This site on the 4Fe-4S ferredoxin from Desulfuromonadales poses a problem of mixed chemistry. Aromatic side chains lie beside acidic ones on its strands, and the neighbouring loops expose backbone groups, so a binder must cover nonpolar surface without leaving polar atoms buried and unpaired. The binder here is a nanobody (VHH). All structures and binding outcomes described are computed rather than measured.

Target sequence: MATNGLLINYQYCTGCHSCEVACKNALKLPRGKSGIKLLENGPWEVTPEKFEWDYIPVPTQLCNLCADRVEEGKKPSCVHHCLAQCIEYGSAEELAARAAELGEKTAIFFP

Starting nanobody sequence: QVQLVESGGGLVQAGGSLRLSCVVSGSISHPYMNGWYRQAPGKQRELVAAILHTGRTYYVDSVKGRFTISKDNAKKTVYLQMNSLKPEDTADYFCNLVIKGPKREEVWGQGTQVTVSS

Predicted starting complex, target first:
Amino acid sequence: MATNGLLINYQYCTGCHSCEVACKNALKLPRGKSGIKLLENGPWEVTPEKFEWDYIPVPTQLCNLCADRVEEGKKPSCVHHCLAQCIEYGSAEELAARAAELGEKTAIFFP
Amino acid sequence: QVQLVESGGGLVQAGGSLRLSCVVSGSISHPYMNGWYRQAPGKQRELVAAILHTGRTYYVDSVKGRFTISKDNAKKTVYLQMNSLKPEDTADYFCNLVIKGPKREEVWGQGTQVTVSS
Repeated sequence: MATNGLLINYQYCTGCHSCEVACKNALKLPRGKSGIKLLENGPWEVTPEKFEWDYIPVPTQLCNLCADRVEEGKKPSCVHHCLAQCIEYGSAEELAARAAELGEKTAIFFP
Repeated sequence: QVQLVESGGGLVQAGGSLRLSCVVSGSISHPYMNGWYRQAPGKQRELVAAILHTGRTYYVDSVKGRFTISKDNAKKTVYLQMNSLKPEDTADYFCNLVIKGPKREEVWGQGTQVTVSS
């Protein structure tokens, strides 16, 4: 049975927080609750010549993969509203192939 | 095409100050972070300071308290104010811009030489 999830290519994420707002609105979550959150990796010098300061969208346990929207043939709200196009939805098999194509700074979540 | 041009380098006595400028030209859709890096002869290029599009800054330990990175968005210019300069600050200084969005891009300037004499 195929399990669906979200692929996060955070190489492109600008830290705009649009995914957080879109998800909160779609799930009608109260203040203080989030279905997806931006986490930071950095700032830090990995080596003298390599510096890391990234935002990473991470689904929480409140994420339901926007089941109602997907049933209507729509994208999850966070996918639809990500202007950087760093969030994708699909089956585990589809996302694994996609992650291999992207090659770096990619995570797959099955919330 | 996005281009970065540094200026303000030169020769200065130890303890002196210089202000480097990096003018960004071209169309920028999703600027994320600017950085200043430096490379001394025979050494690898290393980070000096960074500033996010939000205004948050980072400095390596060797320059904290002496250097300040800032941005003027209206002039599309990134600055590095260097005070209390030391001979070990002698290097080529490079400005960098990280662009994020549908496609990540990193753009570098050609560099400006800073020489600090004893």

Residues are numbered sequentially along each chain, not by an antibody convention. Each mutant is made from, and compared with, the baseline, meaning the best design so far.

The first mutant is M33I+Y58I. Binder M33, in CDR1, rests against target F51 and W53. Binder Y58, in CDR2, touches the same two rings, along with target P43 and E45, and hydrogen-bonds to E45. With these edits, predicted binding suffers greatly. The model finds no reliable placement for the mutant, so its contacts are unknown. Branched isoleucines may fit the aromatic surface poorly, and neither can replace the hydrogen bond, but their effects cannot be separated.

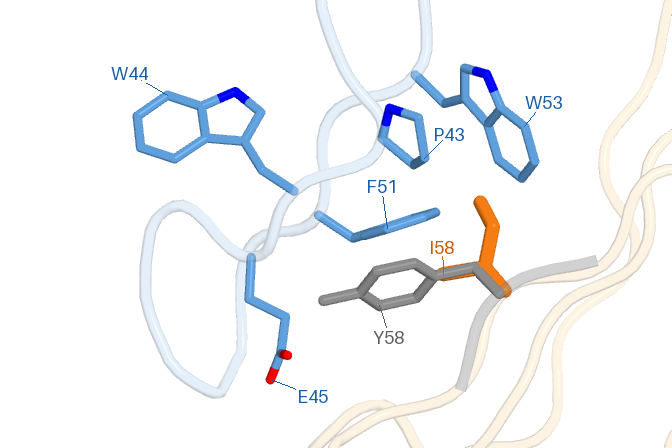
Y58I is laid onto the baseline pose near target P43, E45, F51 and W53, with the old side chain gray, the new one orange and target residues blue. Throughout, dashed lines are the polar contacts of just the one model drawn; some don't hold up in repeat predictions, and the text doesn't count them.

In Y32N+K103R, binder CDR1 and CDR3 change together. Y32 lies against target T14 and Y55 and hydrogen-bonds to the backbone of target W53, whereas K103 only grazes target Y12. For this mutant, the computed strength of binding shrinks sharply, and no dependable complex emerges. Asparagine is probably too short to span the tyrosine's contacts, although K103R may also contribute.

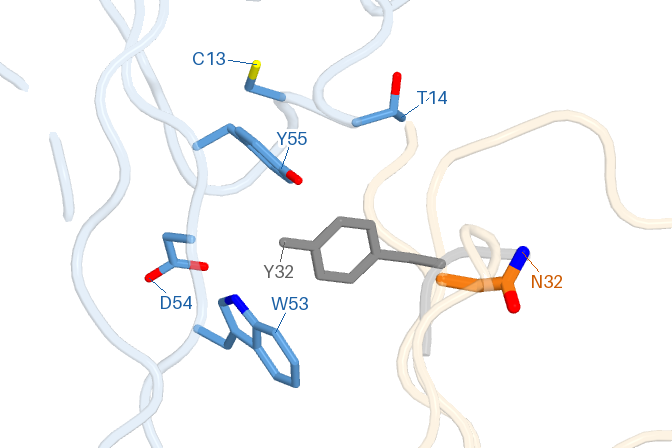
Y32N is laid onto the baseline pose beside target T14, W53 and Y55.

K100S alters a CDR3 lysine that touches target Y12 and T14, hydrogen-bonds to the backbone of target C13 and forms a salt bridge with target D54. Carrying this edit, the nanobody is expected to be a much weaker binder than the baseline. Its position on the target becomes uncertain. Lysine offers a hydrocarbon stem for packing and a charged tip for pairing, and serine plausibly supplies too little of either reach or attraction.

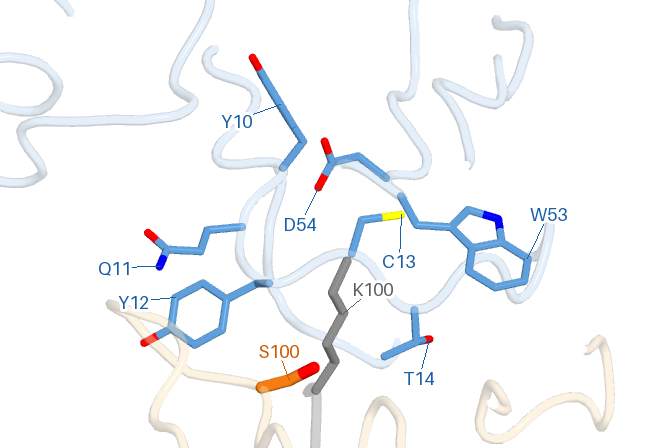
K100S is shown with target Y12, C13, T14 and D54.

Y32L+Y58L exchanges two binder tyrosines, the first set against target T14 and Y55, the second against target P43, E45, F51 and W53. Against the baseline, the mutant is predicted to be far worse, and its contacts cannot be assigned. Leucine remains hydrophobic but has no flat ring or polar group, which suggests that hydrophobicity alone is insufficient at one or both positions.

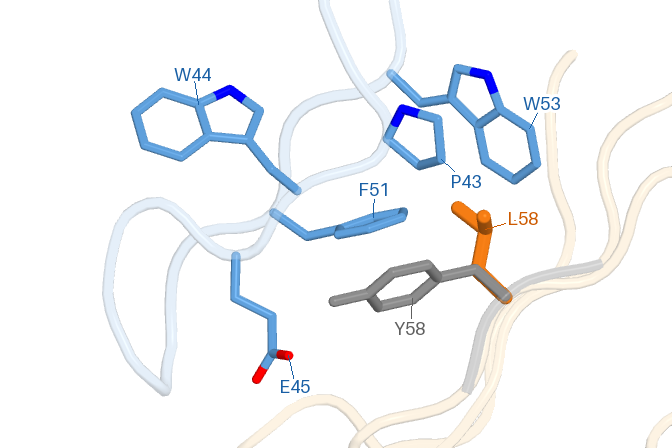
Y58L is superposed on the baseline pose with target P43, E45, F51 and W53.

M33G removes the CDR1 side chain that meets target F51 and W53. On this edit, modelled binding suffers heavily, leaving no trustworthy pose. Glycine probably leaves a gap over the two rings, and its backbone freedom may also loosen the loop.

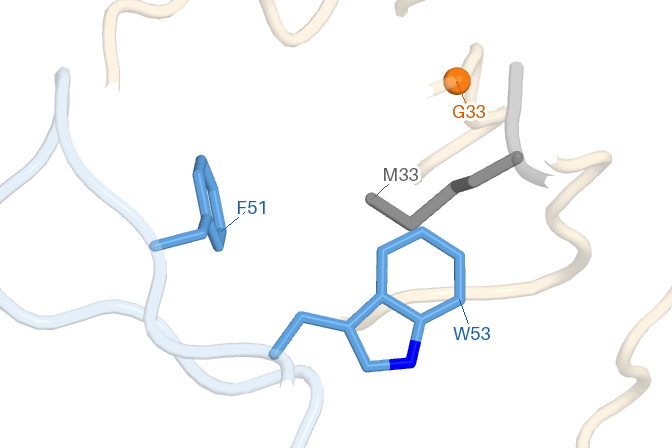
M33G is shown beside target F51 and W53.

R56N+Y58S shortens two CDR2 residues. Binder R56 forms a salt bridge with target E40 and leans on target W53, while binder Y58 covers the adjoining patch and bonds to target E45. The predicted strength of binding falls steeply, and the mutant cannot be placed with confidence. Loss of the charge pair, reduced cover over target W53, or both could account for this.

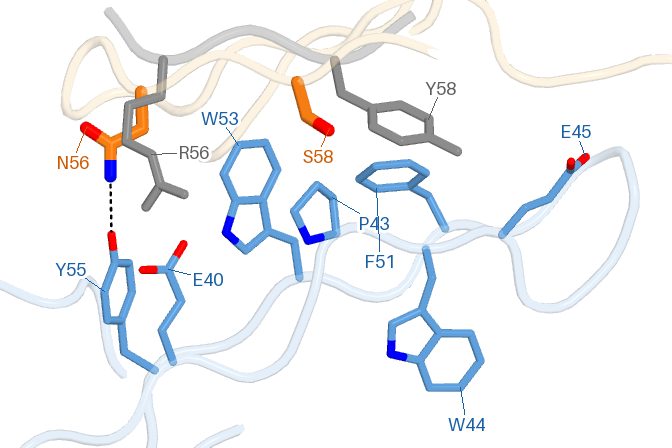
R56N+Y58S is shown with target E40, P43, E45, F51 and W53.

Y32R+T57I replaces the CDR1 tyrosine that contacts target T14, Y55 and the W53 backbone, together with a CDR2 threonine that merely brushes target W53. With both edits, the nanobody is predicted to bind far more weakly than the baseline. No credible arrangement is found. The more extensive contacts of binder Y32 make its loss the likelier cause, but this pair does not isolate it.

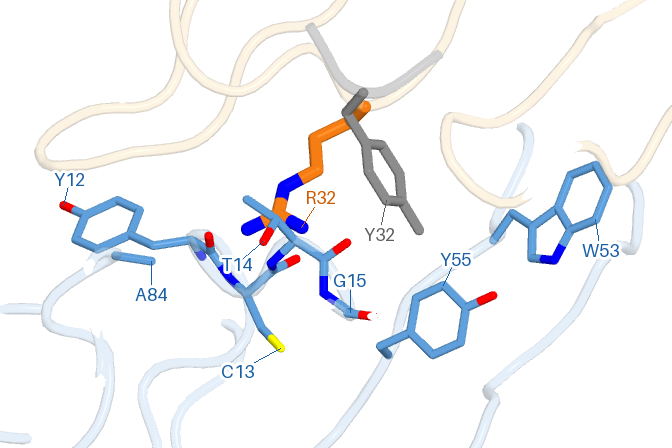
Y32R is laid onto the baseline pose among target T14, W53 and Y55.

Y58E puts a carboxylate in place of the CDR2 ring that sits against target P43, F51 and W53 and hydrogen-bonds to target E45. Relative to the baseline, the computed result is far worse, with no well-defined interface. Glutamate probably repels target E45 while covering the aromatic residues poorly.

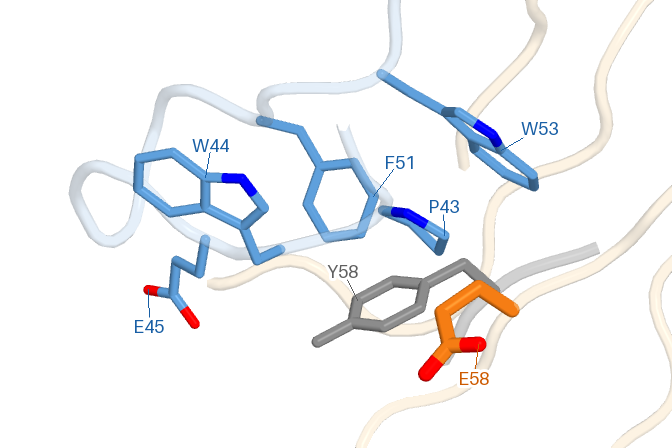
Y58E is shown with target P43, E45, F51 and W53.

Y32H+Y58H substitutes smaller rings for the binder tyrosines that hydrogen-bond to the target's W53 backbone and E45, respectively. For this pair, predicted binding suffers severely, and the new contacts remain unresolved. Histidine is aromatic and can form hydrogen bonds, but its shorter reach may be inadequate at one or both sites.

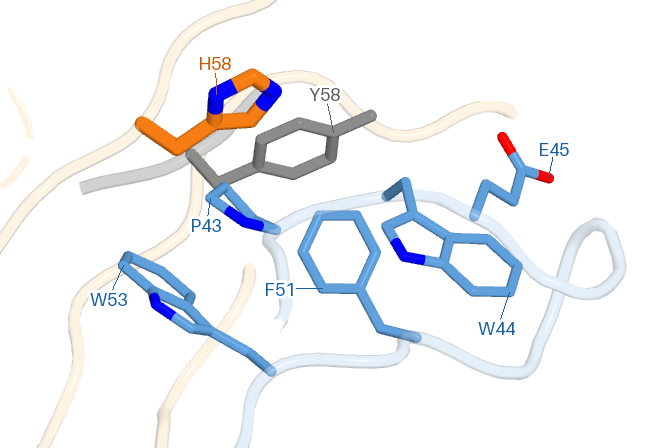
Y58H is shown near target P43, E45, F51 and W53.

M33Y introduces a ring where the CDR1 methionine touches target F51 and W53. For this mutant, the expected strength of binding drops greatly, and the model settles on no convincing complex. Taken with M33G, the result suggests a closely fitted space that flexible methionine fills, glycine leaves empty and rigid tyrosine crowds.

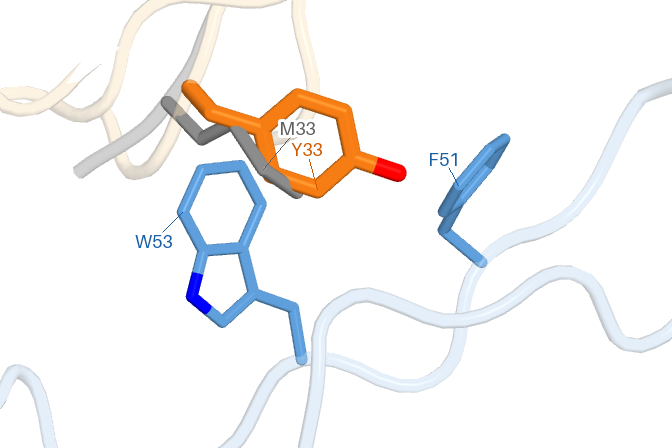
M33Y is shown beside target F51 and W53.

R56W+R104H changes two binder arginines. R56, in CDR2, pairs with target E40 and touches W53, while R104, in CDR3, lies along target Q11 and Y12. Carrying these edits, the nanobody is modelled as a much weaker binder than the baseline, with no reliable pose. Tryptophan cannot preserve the salt bridge, and less positive charge may be unfavorable at an acidic site, though neither edit can be singled out.

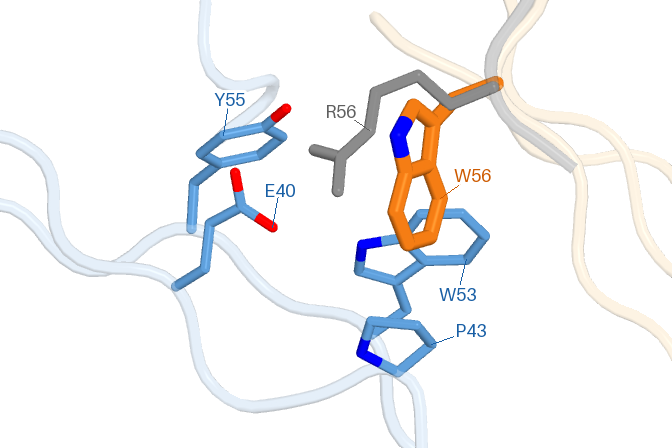
R56W is superposed on the baseline pose with target E40, P43, W53 and Y55.

Y58I+K100F makes two binder positions nonpolar: the CDR2 tyrosine bonded to target E45, and the CDR3 lysine bonded to target D54 and the C13 backbone. Compared with the baseline, the prediction is far worse. The bound geometry is undetermined. Neither new side chain can make those polar interactions, so binding might bury the target's acids without partners.

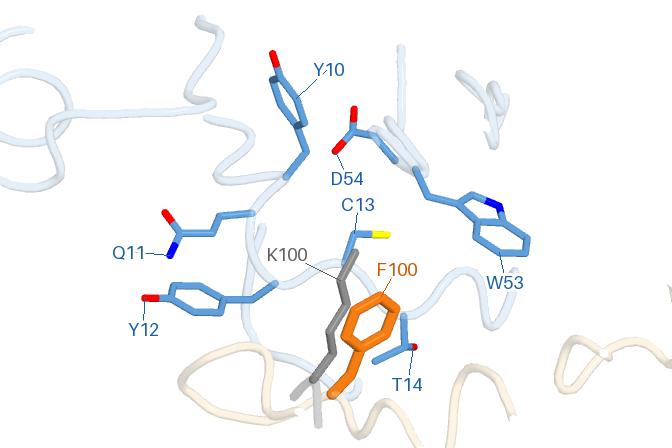
K100F is shown with target Y12, C13, T14 and D54.

Y58H, on its own, changes the CDR2 tyrosine that contacts target P43, E45, F51 and W53. With this edit, predicted binding improves, and the mutant becomes the baseline. Binder H58 still lies against target P43, F51 and W53 and hydrogen-bonds to E45, although it no longer packs against that glutamate. Elsewhere, binder framework residue L47 gains packing with target E45, and binder R56 gains a hydrogen bond to target Y55.

A compact ring that retains hydrogen bonding may let the neighbouring residues settle more closely. Isoleucine, leucine, serine and glutamate all lack that combination. The result also implicates Y32H in the poor prediction for Y32H+Y58H, since the two mutants differ only there.

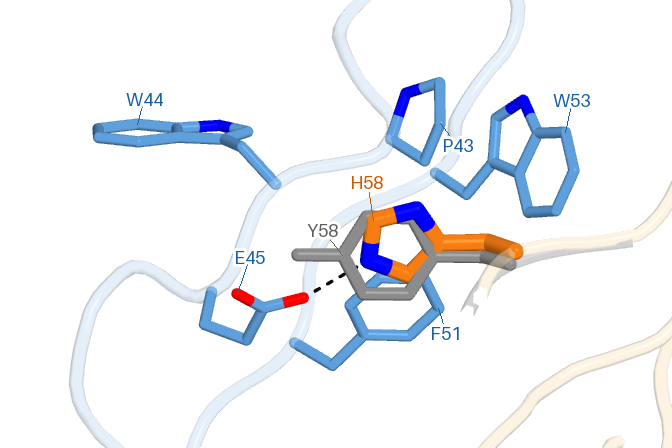
Y58H is shown with target P43, E45, F51 and W53.

P102R+K103S, made with Y58H retained, changes adjacent CDR3 residues. Binder P102 makes only glancing contact with target Y12, A84 and Q85, and binder K103 with Y12. For this mutant, the computed strength of binding grows, and both edits join the baseline. Binder R102 forms a backbone-to-backbone hydrogen bond with target A84, and both touches and hydrogen-bonds to target Q85. Binder S103 still only skims target Y12, and the bond from binder R56 to target Y55 is lost.

Replacing proline frees a backbone NH and adds a long polar side chain, which plausibly helps CDR3 engage this target loop. Because the edits arrive together, however, the gain belongs to the pair.

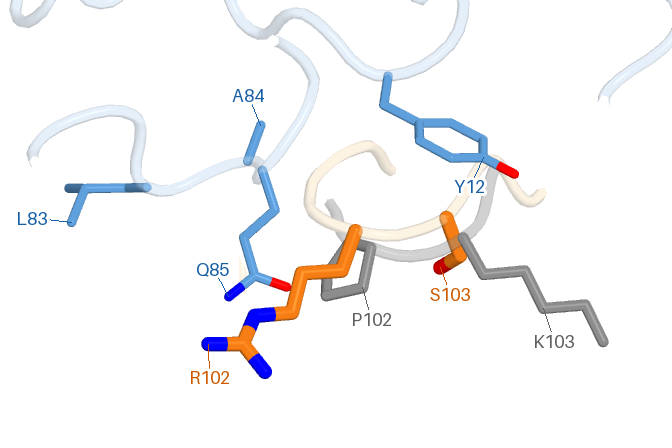
P102R+K103S is shown with target Y12, L83, A84 and Q85.

G101Y adds a large side chain at a CDR3 position that, in the current baseline, lightly contacts target Y12, T14 and A84. Carrying it, the nanobody is expected to bind much more weakly than the baseline, and no secure placement is obtained. There may be no room for a ring, or the loop may need a backbone conformation that glycine adopts more easily.

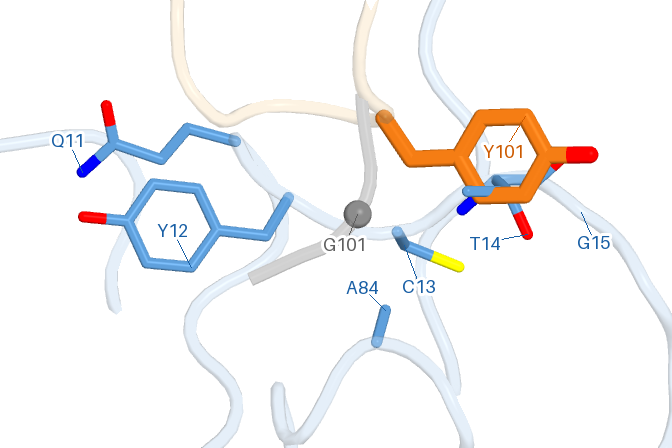
G101Y is laid onto the baseline pose near target Y12, T14 and A84.

Y32R is now made singly, replacing the CDR1 tyrosine that still meets target T14 and Y55 and bonds to the W53 backbone. Against the baseline, the mutant is predicted to be far worse, and its interface cannot be described reliably. In this background, Y32R therefore does harm without T57I. Positive charge alone appears to be no substitute for a rigid ring that holds a hydroxyl at the required distance.

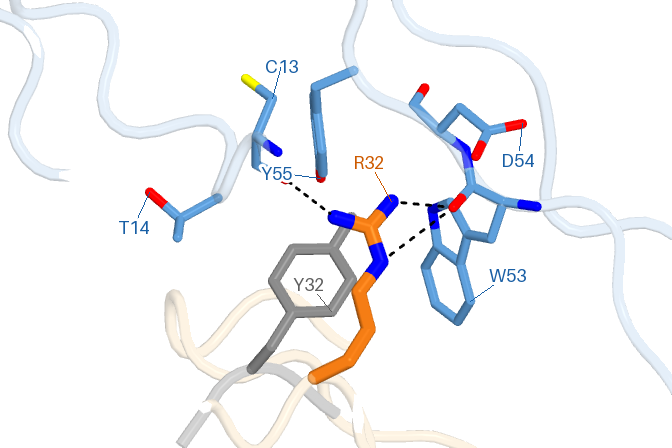
Y32R is shown with target T14, W53, D54 and Y55.

The best design overall is Y58H+P102R+K103S. It is predicted to bind better than the starting nanobody, and its modelled interface is of moderate confidence.

Final nanobody sequence: QVQLVESGGGLVQAGGSLRLSCVVSGSISHPYMNGWYRQAPGKQRELVAAILHTGRTHYVDSVKGRFTISKDNAKKTVYLQMNSLKPEDTADYFCNLVIKGRSREEVWGQGTQVTVSS

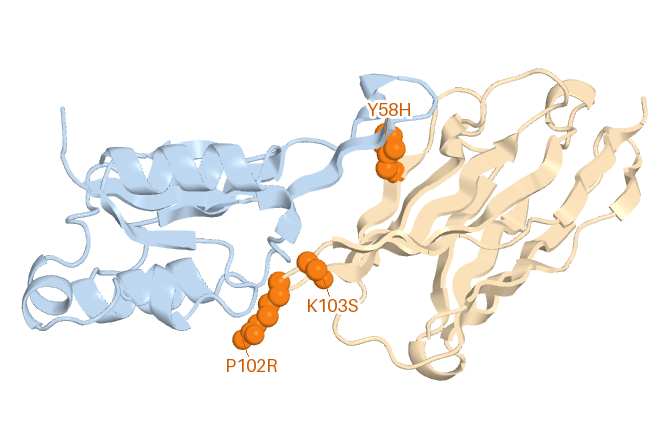
The whole final complex is shown with the target pale blue, the binder pale orange and the side chains changed by Y58H+P102R+K103S as orange spheres.

The predictions favor a binder that fits closely over target F51 and W53 while giving the surrounding acids polar partners. On the binder, this means flexible, nonpolar methionine at 33 and a hydrogen-bonding ring at 58, where histidine is preferred to tyrosine opposite target E45. It also means tyrosine at 32, reaching the target backbone, and long, positively charged lysine at 100, paired with target D54. Binder R56 pairs similarly with target E40, although it is edited only in combination. In CDR3, the predictions favor glycine at 101 followed by R102 and S103, with the arginine engaging target A84 and Q85. Binder E46, L47, A50, L52, H53, V60 and R104 complete the modelled interface, but their individual importance is untested.

The predictions disfavor removing or enlarging the side chain at binder position 33, an acid at 58, arginine or histidine at 32, serine at 100 and a bulky ring at 101. Paired edits that trade polar contacts for purely hydrophobic side chains also fare poorly. The favored designs preserve both the packing and the polar partners of the central interface, and add contacts at its lightly engaged edge.